Nanobody design against a bacterial YbgC/FadM family acyl-CoA thioesterase

The nanobody covered a patch of β-strands on this bacterial YbgC/FadM family acyl-CoA thioesterase, together with the N-terminal segment and a neighbouring loop. The surface mixed acidic, polar and hydrophobic side chains.

Target sequence: MYSQTHLHSVQIYYEDTDHSGSVYYANYLRYFERAREHMFGVNLLVQLQKEKGIGFVVYKLDVTYKAAAHYGDTLEIQTTPKRESDYRLVISQNVVRPSDDTLVVLGSVQLAAVNADGVLVSLPV

Starting nanobody: QVQLVESGGGLVQAGGSLRLSCAASGFTVNNLRIAWYRQAPGKEREWVAAIRLSNGETKYADSVKGRFTISRDNAKNTVYLQMNSLKPEDTAVYYCYVLIPNEYWGQGTQVTVSA

Predicted complex (target, then binder):
Amino acid sequence: MYSQTHLHSVQIYYEDTDHSGSVYYANYLRYFERAREHMFGVNLLVQLQKEKGIGFVVYKLDVTYKAAAHYGDTLEIQTTPKRESDYRLVISQNVVRPSDDTLVVLGSVQLAAVNADGVLVSLPV
Amino acid sequence: QVQLVESGGGLVQAGGSLRLSCAASGFTVNNLRIAWYRQAPGKEREWVAAIRLSNGETKYADSVKGRFTISRDNAKNTVYLQMNSLKPEDTAVYYCYVLIPNEYWGQGTQVTVSA
Repeated sequence: MYSQTHLHSVQIYYEDTDHSGSVYYANYLRYFERAREHMFGVNLLVQLQKEKGIGFVVYKLDVTYKAAAHYGDTLEIQTTPKRESDYRLVISQNVVRPSDDTLVVLGSVQLAAVNADGVLVSLPV
Repeated sequence: QVQLVESGGGLVQAGGSLRLSCAASGFTVNNLRIAWYRQAPGKEREWVAAIRLSNGETKYADSVKGRFTISRDNAKNTVYLQMNSLKPEDTAVYYCYVLIPNEYWGQGTQVTVSA
């Protein structure tokens, strides 16, 4: 999964927008999370939790909102992972609208792995 | 490191054609879009066309649709912009662009269309 960009497509529905008609800013974090799950593979995440009690938690999030998206837009979440150390995974997550090549969101997410007791463990990936 | 180098600009009469090239290096080319932008004097930089390198899917701004064609040669790591039926309003510096995951711009190539 390293050294490549993973693509995840999101269709924008009414429920994604706020009263202004634009996608509510916090929903991008949900799209980021789904894109990461597709990148890791849901089956791997289930096995890690079931067999070792290991899960990922967000340690730091940095997001810049460049443009609005609206009902009916299709967005592309571009996820690029980098293993910074045995304990920290830094993931670039950008959102574009492919129909007009608009950069919608720039994101950086830092993940850590924890066990069932909430203790930091080395990355299982 | 990522590098984008444009070439093929020049002076051409209205109704003429030019082919721009964007030579890309410093990344593995598959799930990315490369785009052309242009900037006329005193104006904002505007999007012109884009191509996804993995599958060749293209998109065009309305102002160039039917006149410009974006294409790729993945073996040469190069993207092309074929510009036909050129008009004086196409006069601009043309830039190549990629997001991976940072934004990268080429140096630009000047296109001048005389009446």

Numbering runs sequentially along each chain, without an antibody scheme. All structures and outcomes were computed: a prediction model's assessment of the interface, rather than an experiment, decided each verdict. Each step edited the best design so far and was compared with it.

Step 1. Leu99Met, in CDR3, was predicted to be harmful. Leucine had packed against the target's Asn94, whereas the methionine variant could not be placed with confidence. A branched side chain may have fitted this strand better than a flexible, linear one.

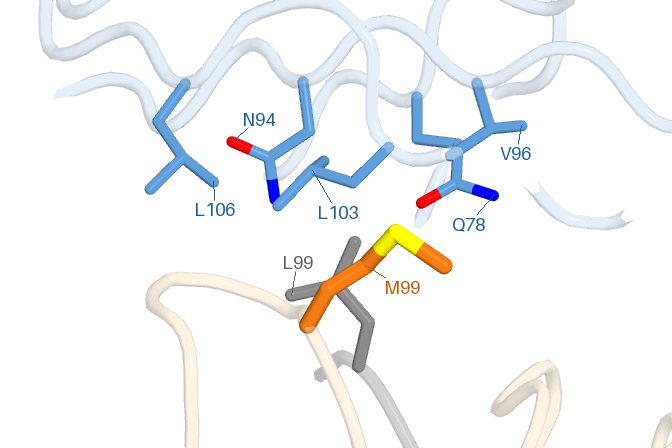
Leu99Met near target Gln78, Asn94 and Val96, with the old side chain gray, the new one orange and target residues blue. These views use one predicted model apiece and draw its polar contacts as dashes; some don't hold up in repeat predictions, and the text doesn't count them.

Step 2. Pro101Val, also in CDR3, came out as harmful in the prediction. Proline had rested on the target's Ser92 and made a backbone hydrogen bond to Asn94. The valine variant had no reliable pose, leaving the cause unclear.

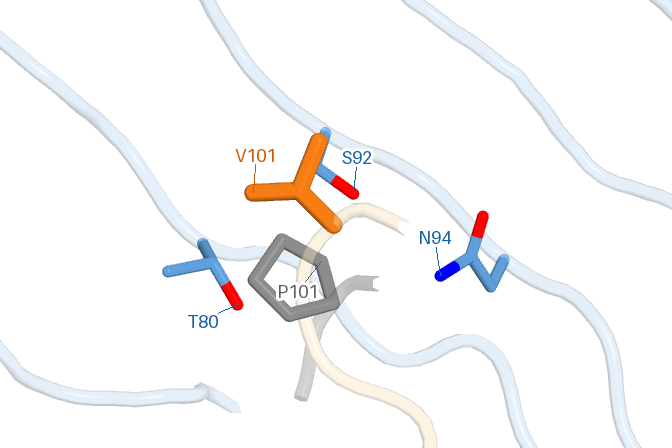
Pro101Val beside target Thr80, Ser92 and Asn94.

Step 3. Pro101Ala was predicted to be helpful and was carried forward. Alanine traded proline's contacts for packing on the target's Tyr2. Elsewhere, the binder's Val2 reached Tyr2, its Asn30 packed on Gln4, and its Trp47 hydrogen-bonded to Asp101. Removing the rigid ring may have let the nanobody settle differently.

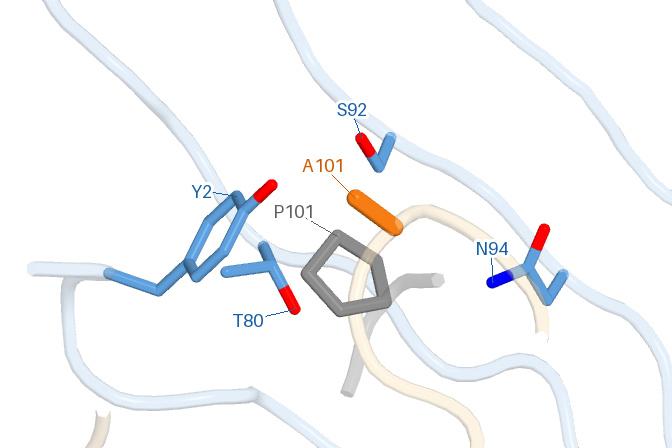
Pro101Ala with target Tyr2, Thr80, Ser92 and Asn94.

Step 4. Lys59Trp, in CDR2, was predicted to be very helpful and joined Ala101 in the best design so far. Lysine had only grazed the target's Pro98 and Ser99, while tryptophan packed on Pro98, plausibly because a flat aromatic face suits a proline ring. The binder's Arg33 also gained packing on Pro98, Tyr37 a hydrogen bond to Asp101, and Trp47 packing on Ser99. The Val2 contact and Trp47 hydrogen bond from the previous step were lost.

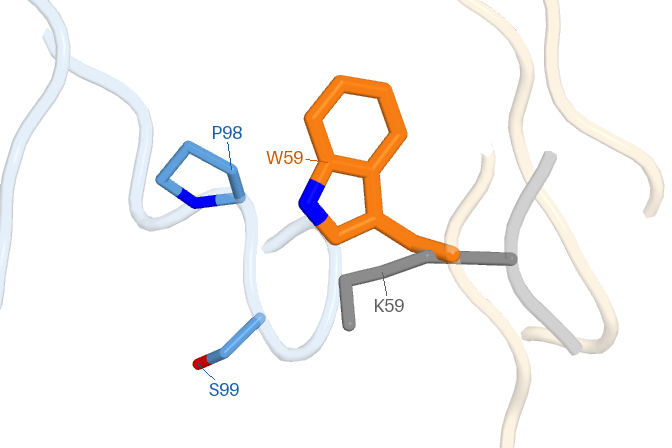
Lys59Trp next to target Pro98 and Ser99.

Step 5. The model rated Ala50Asn, in CDR2, harmful. Asparagine packed on the target's Asp101, which alanine had scarcely reached. The binder's Arg33 gained a salt bridge to Glu76 but lost its hydrogen bond to the Pro98 backbone, suggesting that the added bulk disturbed it.

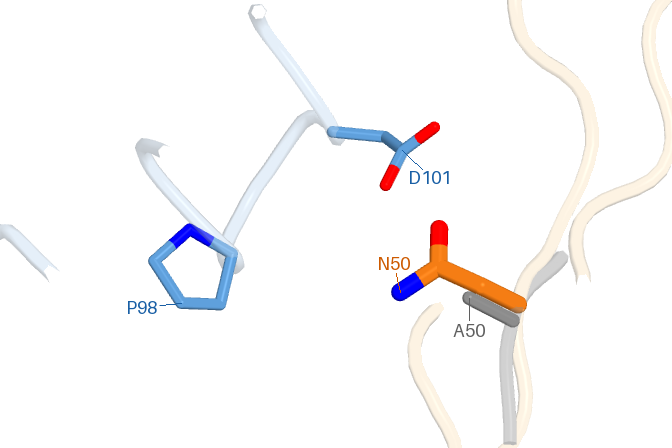
Ala50Asn with target Pro98 and Asp101.

Step 6. Arg33Glu, in CDR1, was predicted to be very harmful. Arginine had packed on the target's Pro98, hydrogen-bonded to its backbone and formed a salt bridge with Asp101. No confident pose emerged with glutamate, whose negative charge would be expected to repel that aspartate.

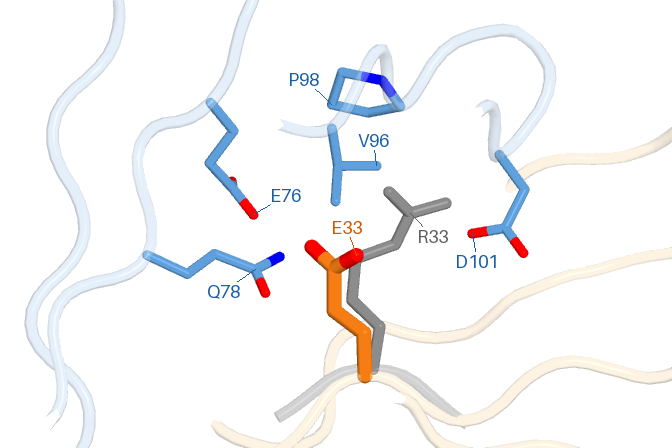
Arg33Glu laid onto the earlier design's pose, near target Glu76, Pro98 and Asp101.

Step 7. Leu32Met, in CDR1, was harmless by prediction but brought no gain and was not kept. Both side chains only brushed the target's Thr5, so this hydrophobic swap altered little at the interface.

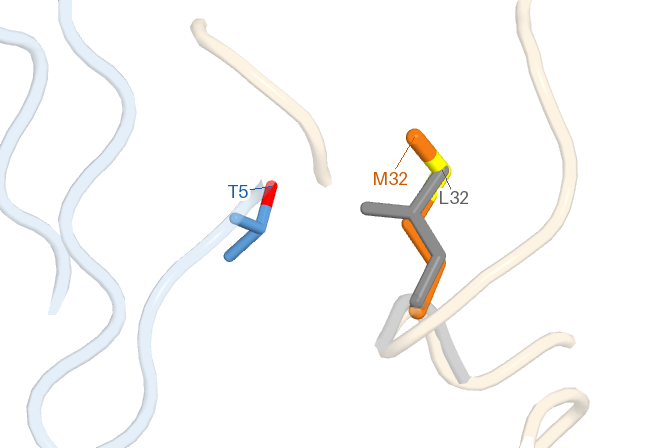
Leu32Met beside target Thr5.

Step 8. For Arg33Gln, the predicted effect was very harmful. Arginine's hold on the target's Pro98 and Asp101 gave way to an uncertain pose. Glutamine can donate hydrogen bonds but is shorter and neutral, so avoiding a negative charge was apparently not enough.

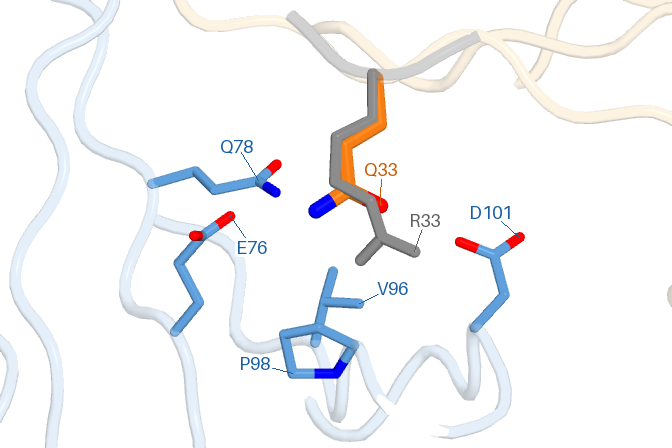
Arg33Gln laid onto the earlier design's pose, near target Glu76, Pro98 and Asp101.

Step 9. Leu99Arg was predicted to be severely harmful. Leucine had lain against the target's Asn94, and the arginine variant found no dependable placement. With the target's Val96, Leu103 and Leu106 nearby, the site probably suited a compact hydrophobic group better than a long, charged one.

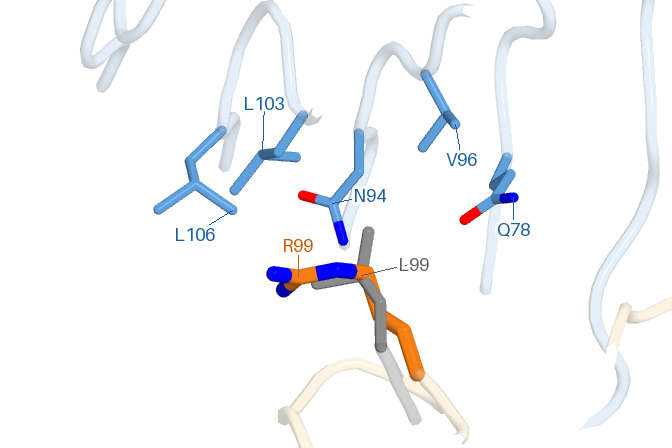
Leu99Arg among target Asn94, Val96, Leu103 and Leu106.

Step 10. Arg33His was very harmful in the model, which could not position the variant confidently. Histidine is shorter than arginine and mostly uncharged at neutral pH, so it was unlikely to bridge the target's Pro98 backbone and Asp101 side chain.

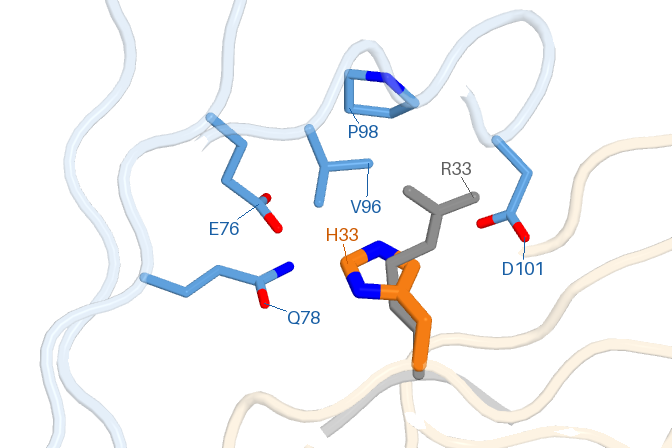
Arg33His laid onto the earlier design's pose, near target Glu76, Pro98 and Asp101.

Step 11. Ala50Tyr was predicted to be harmful. Where alanine had hardly made contact, tyrosine packed on the target's Pro98 and Asp101 and hydrogen-bonded to the Pro98 backbone. However, the binder's Arg33 lost its own bond to that backbone, and Trp59 lost its packing on the proline. Like asparagine, tyrosine seemed to gain contacts at a neighbour's expense.

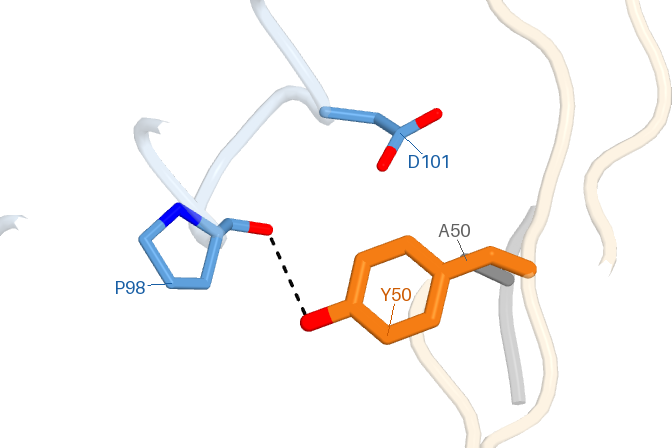
Ala50Tyr with target Pro98 and Asp101.

Step 12. The prediction for Asn30Asp, in CDR1, was that it was harmless, and asparagine stayed. Aspartate preserved the packing on the target's Gln4 and added a hydrogen bond to the Thr5 backbone. That extra bond brought no evident benefit.

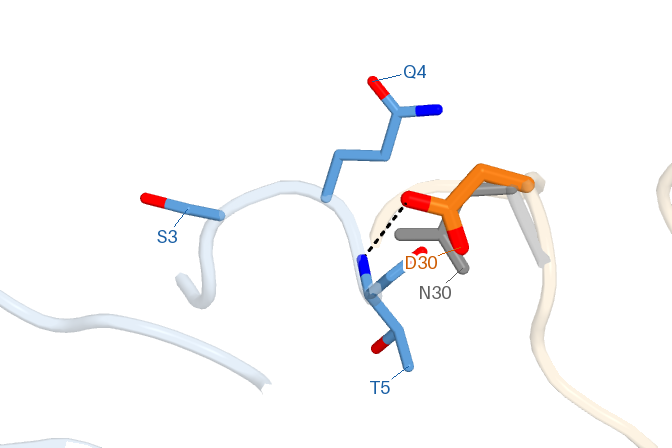
Asn30Asp alongside target Ser3, Gln4 and Thr5.

Step 13. Tyr97Trp, at the base of CDR3, was predicted to be very harmful. Tyrosine had made only marginal contact with the target's Asp101, yet the tryptophan variant lacked a trustworthy pose. The contacts did not explain so large an effect.

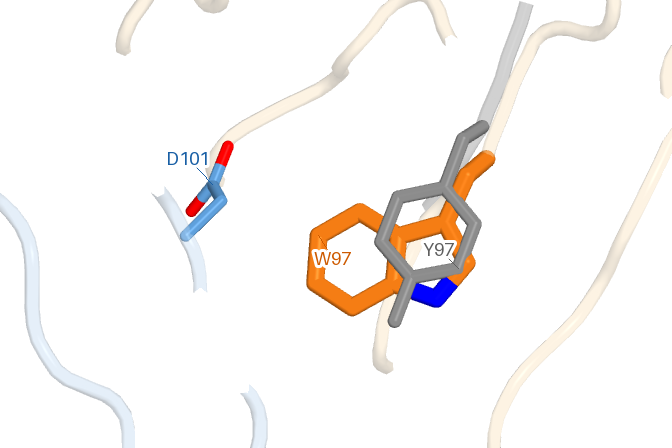
Tyr97Trp near target Asp101.

Step 14. Asn31Phe, in CDR1, was computed to be strongly harmful. Phenylalanine still packed on the target's Leu7 but lost asparagine's hydrogen bond to the Thr5 backbone. A nonpolar ring cannot supply that bond, which was probably the costly loss, although bulk may also have mattered.

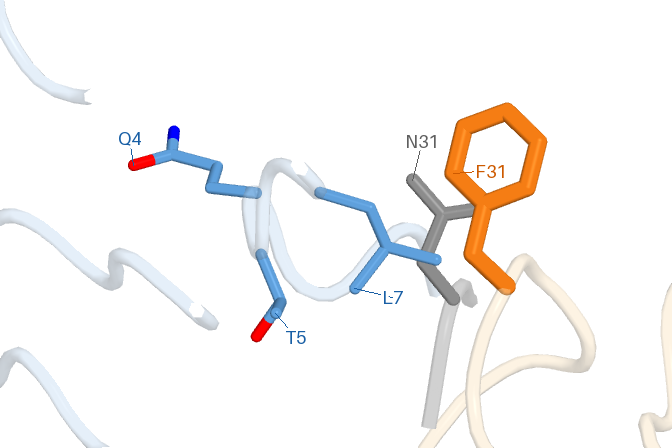
Asn31Phe with target Gln4, Thr5 and Leu7.

Step 15. Ala101Val was predicted to be harmless and was not adopted. By now alanine only skimmed the target's Ser92, Asn94 and Leu106. Valine packed on Thr80 and Ser92 and made a backbone hydrogen bond to Asn94, without a net gain. Valine here had fared poorly in step 2, before Trp59 was present, so its effect apparently depended on the rest of the interface.

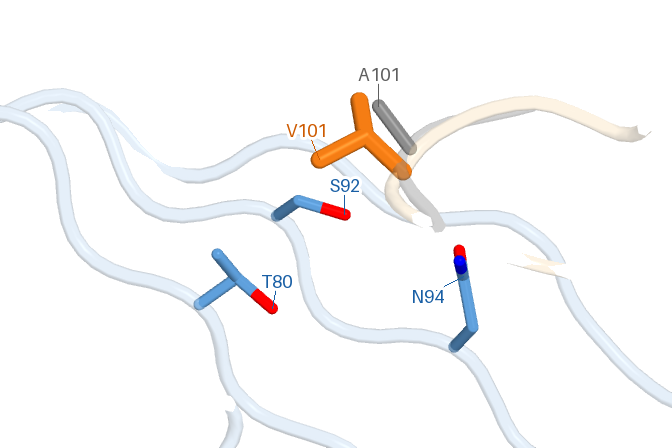
Ala101Val beside target Thr80, Ser92 and Asn94.

Step 16. With Arg33Gly, the prediction was a very harmful effect. Glycine left no side chain to meet the target's Pro98 and Asp101, and the pose became unreliable. This suggested that arginine's own interactions mattered, beyond any poor fit of its replacements.

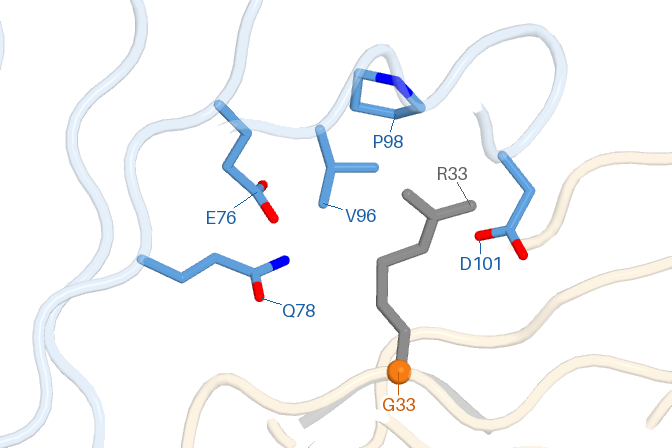
Arg33Gly laid onto the earlier design's pose, near target Glu76, Pro98 and Asp101.

Step 17. Arg33Ala was predicted to be very harmful. The nanobody adopted a different pose, with alanine far from arginine's former partners and just grazing the target's C-terminal Pro124 and Val125. A methyl group apparently could not anchor it at the original site.

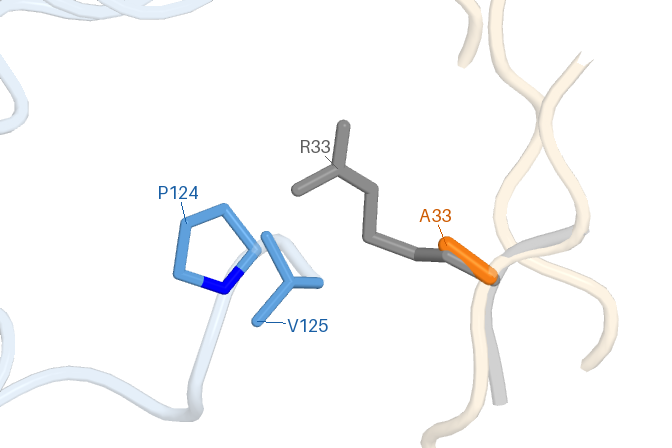
Arg33Ala near target Pro124 and Val125, with the old binder laid onto the new pose.

The best design overall came from step 4 and carried Lys59Trp/Pro101Ala. It was predicted to be far better than the start, with moderate confidence in its interface.

Final nanobody: QVQLVESGGGLVQAGGSLRLSCAASGFTVNNLRIAWYRQAPGKEREWVAAIRLSNGETWYADSVKGRFTISRDNAKNTVYLQMNSLKPEDTAVYYCYVLIANEYWGQGTQVTVSA

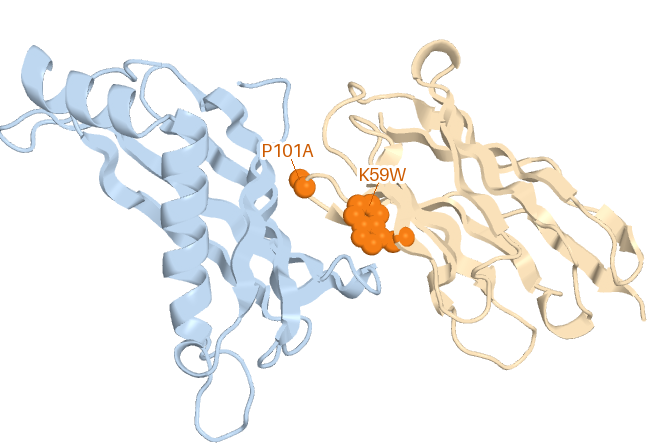
The final complex, with the target pale blue, the binder pale orange and the side chains that differ from the start shown as orange spheres.

The predictions favored a binder built around the target's Pro98–Asp101 loop. Binder position 33 needed arginine, whose reach and charge served both ends of that stretch, and every replacement tried was very harmful in the model. Tryptophan at 59 covered the proline, while the framework's Tyr37 and Trp47 also engaged the loop.

Along the target's N-terminal segment and strands, the predictions favored the small, hydrogen-bonding Asn31 against Thr5 and the branched Leu99 against Asn94. Binder position 101 did well with alanine and accepted valine once Trp59 was present. The binder's Arg52 paired with Glu76, Ile100 made a backbone hydrogen bond to Asn94, and Glu103 packed on Leu103, though none of these was varied. Binder positions 30 and 32 tolerated conservative swaps.

The predictions argued against replacing the binder's Arg33, enlarging Ala50, or placing phenylalanine at 31, tryptophan at 97 or a long, flexible side chain at 99. Added contacts were not favored when they cost Arg33 its hydrogen bond to the target's Pro98 backbone.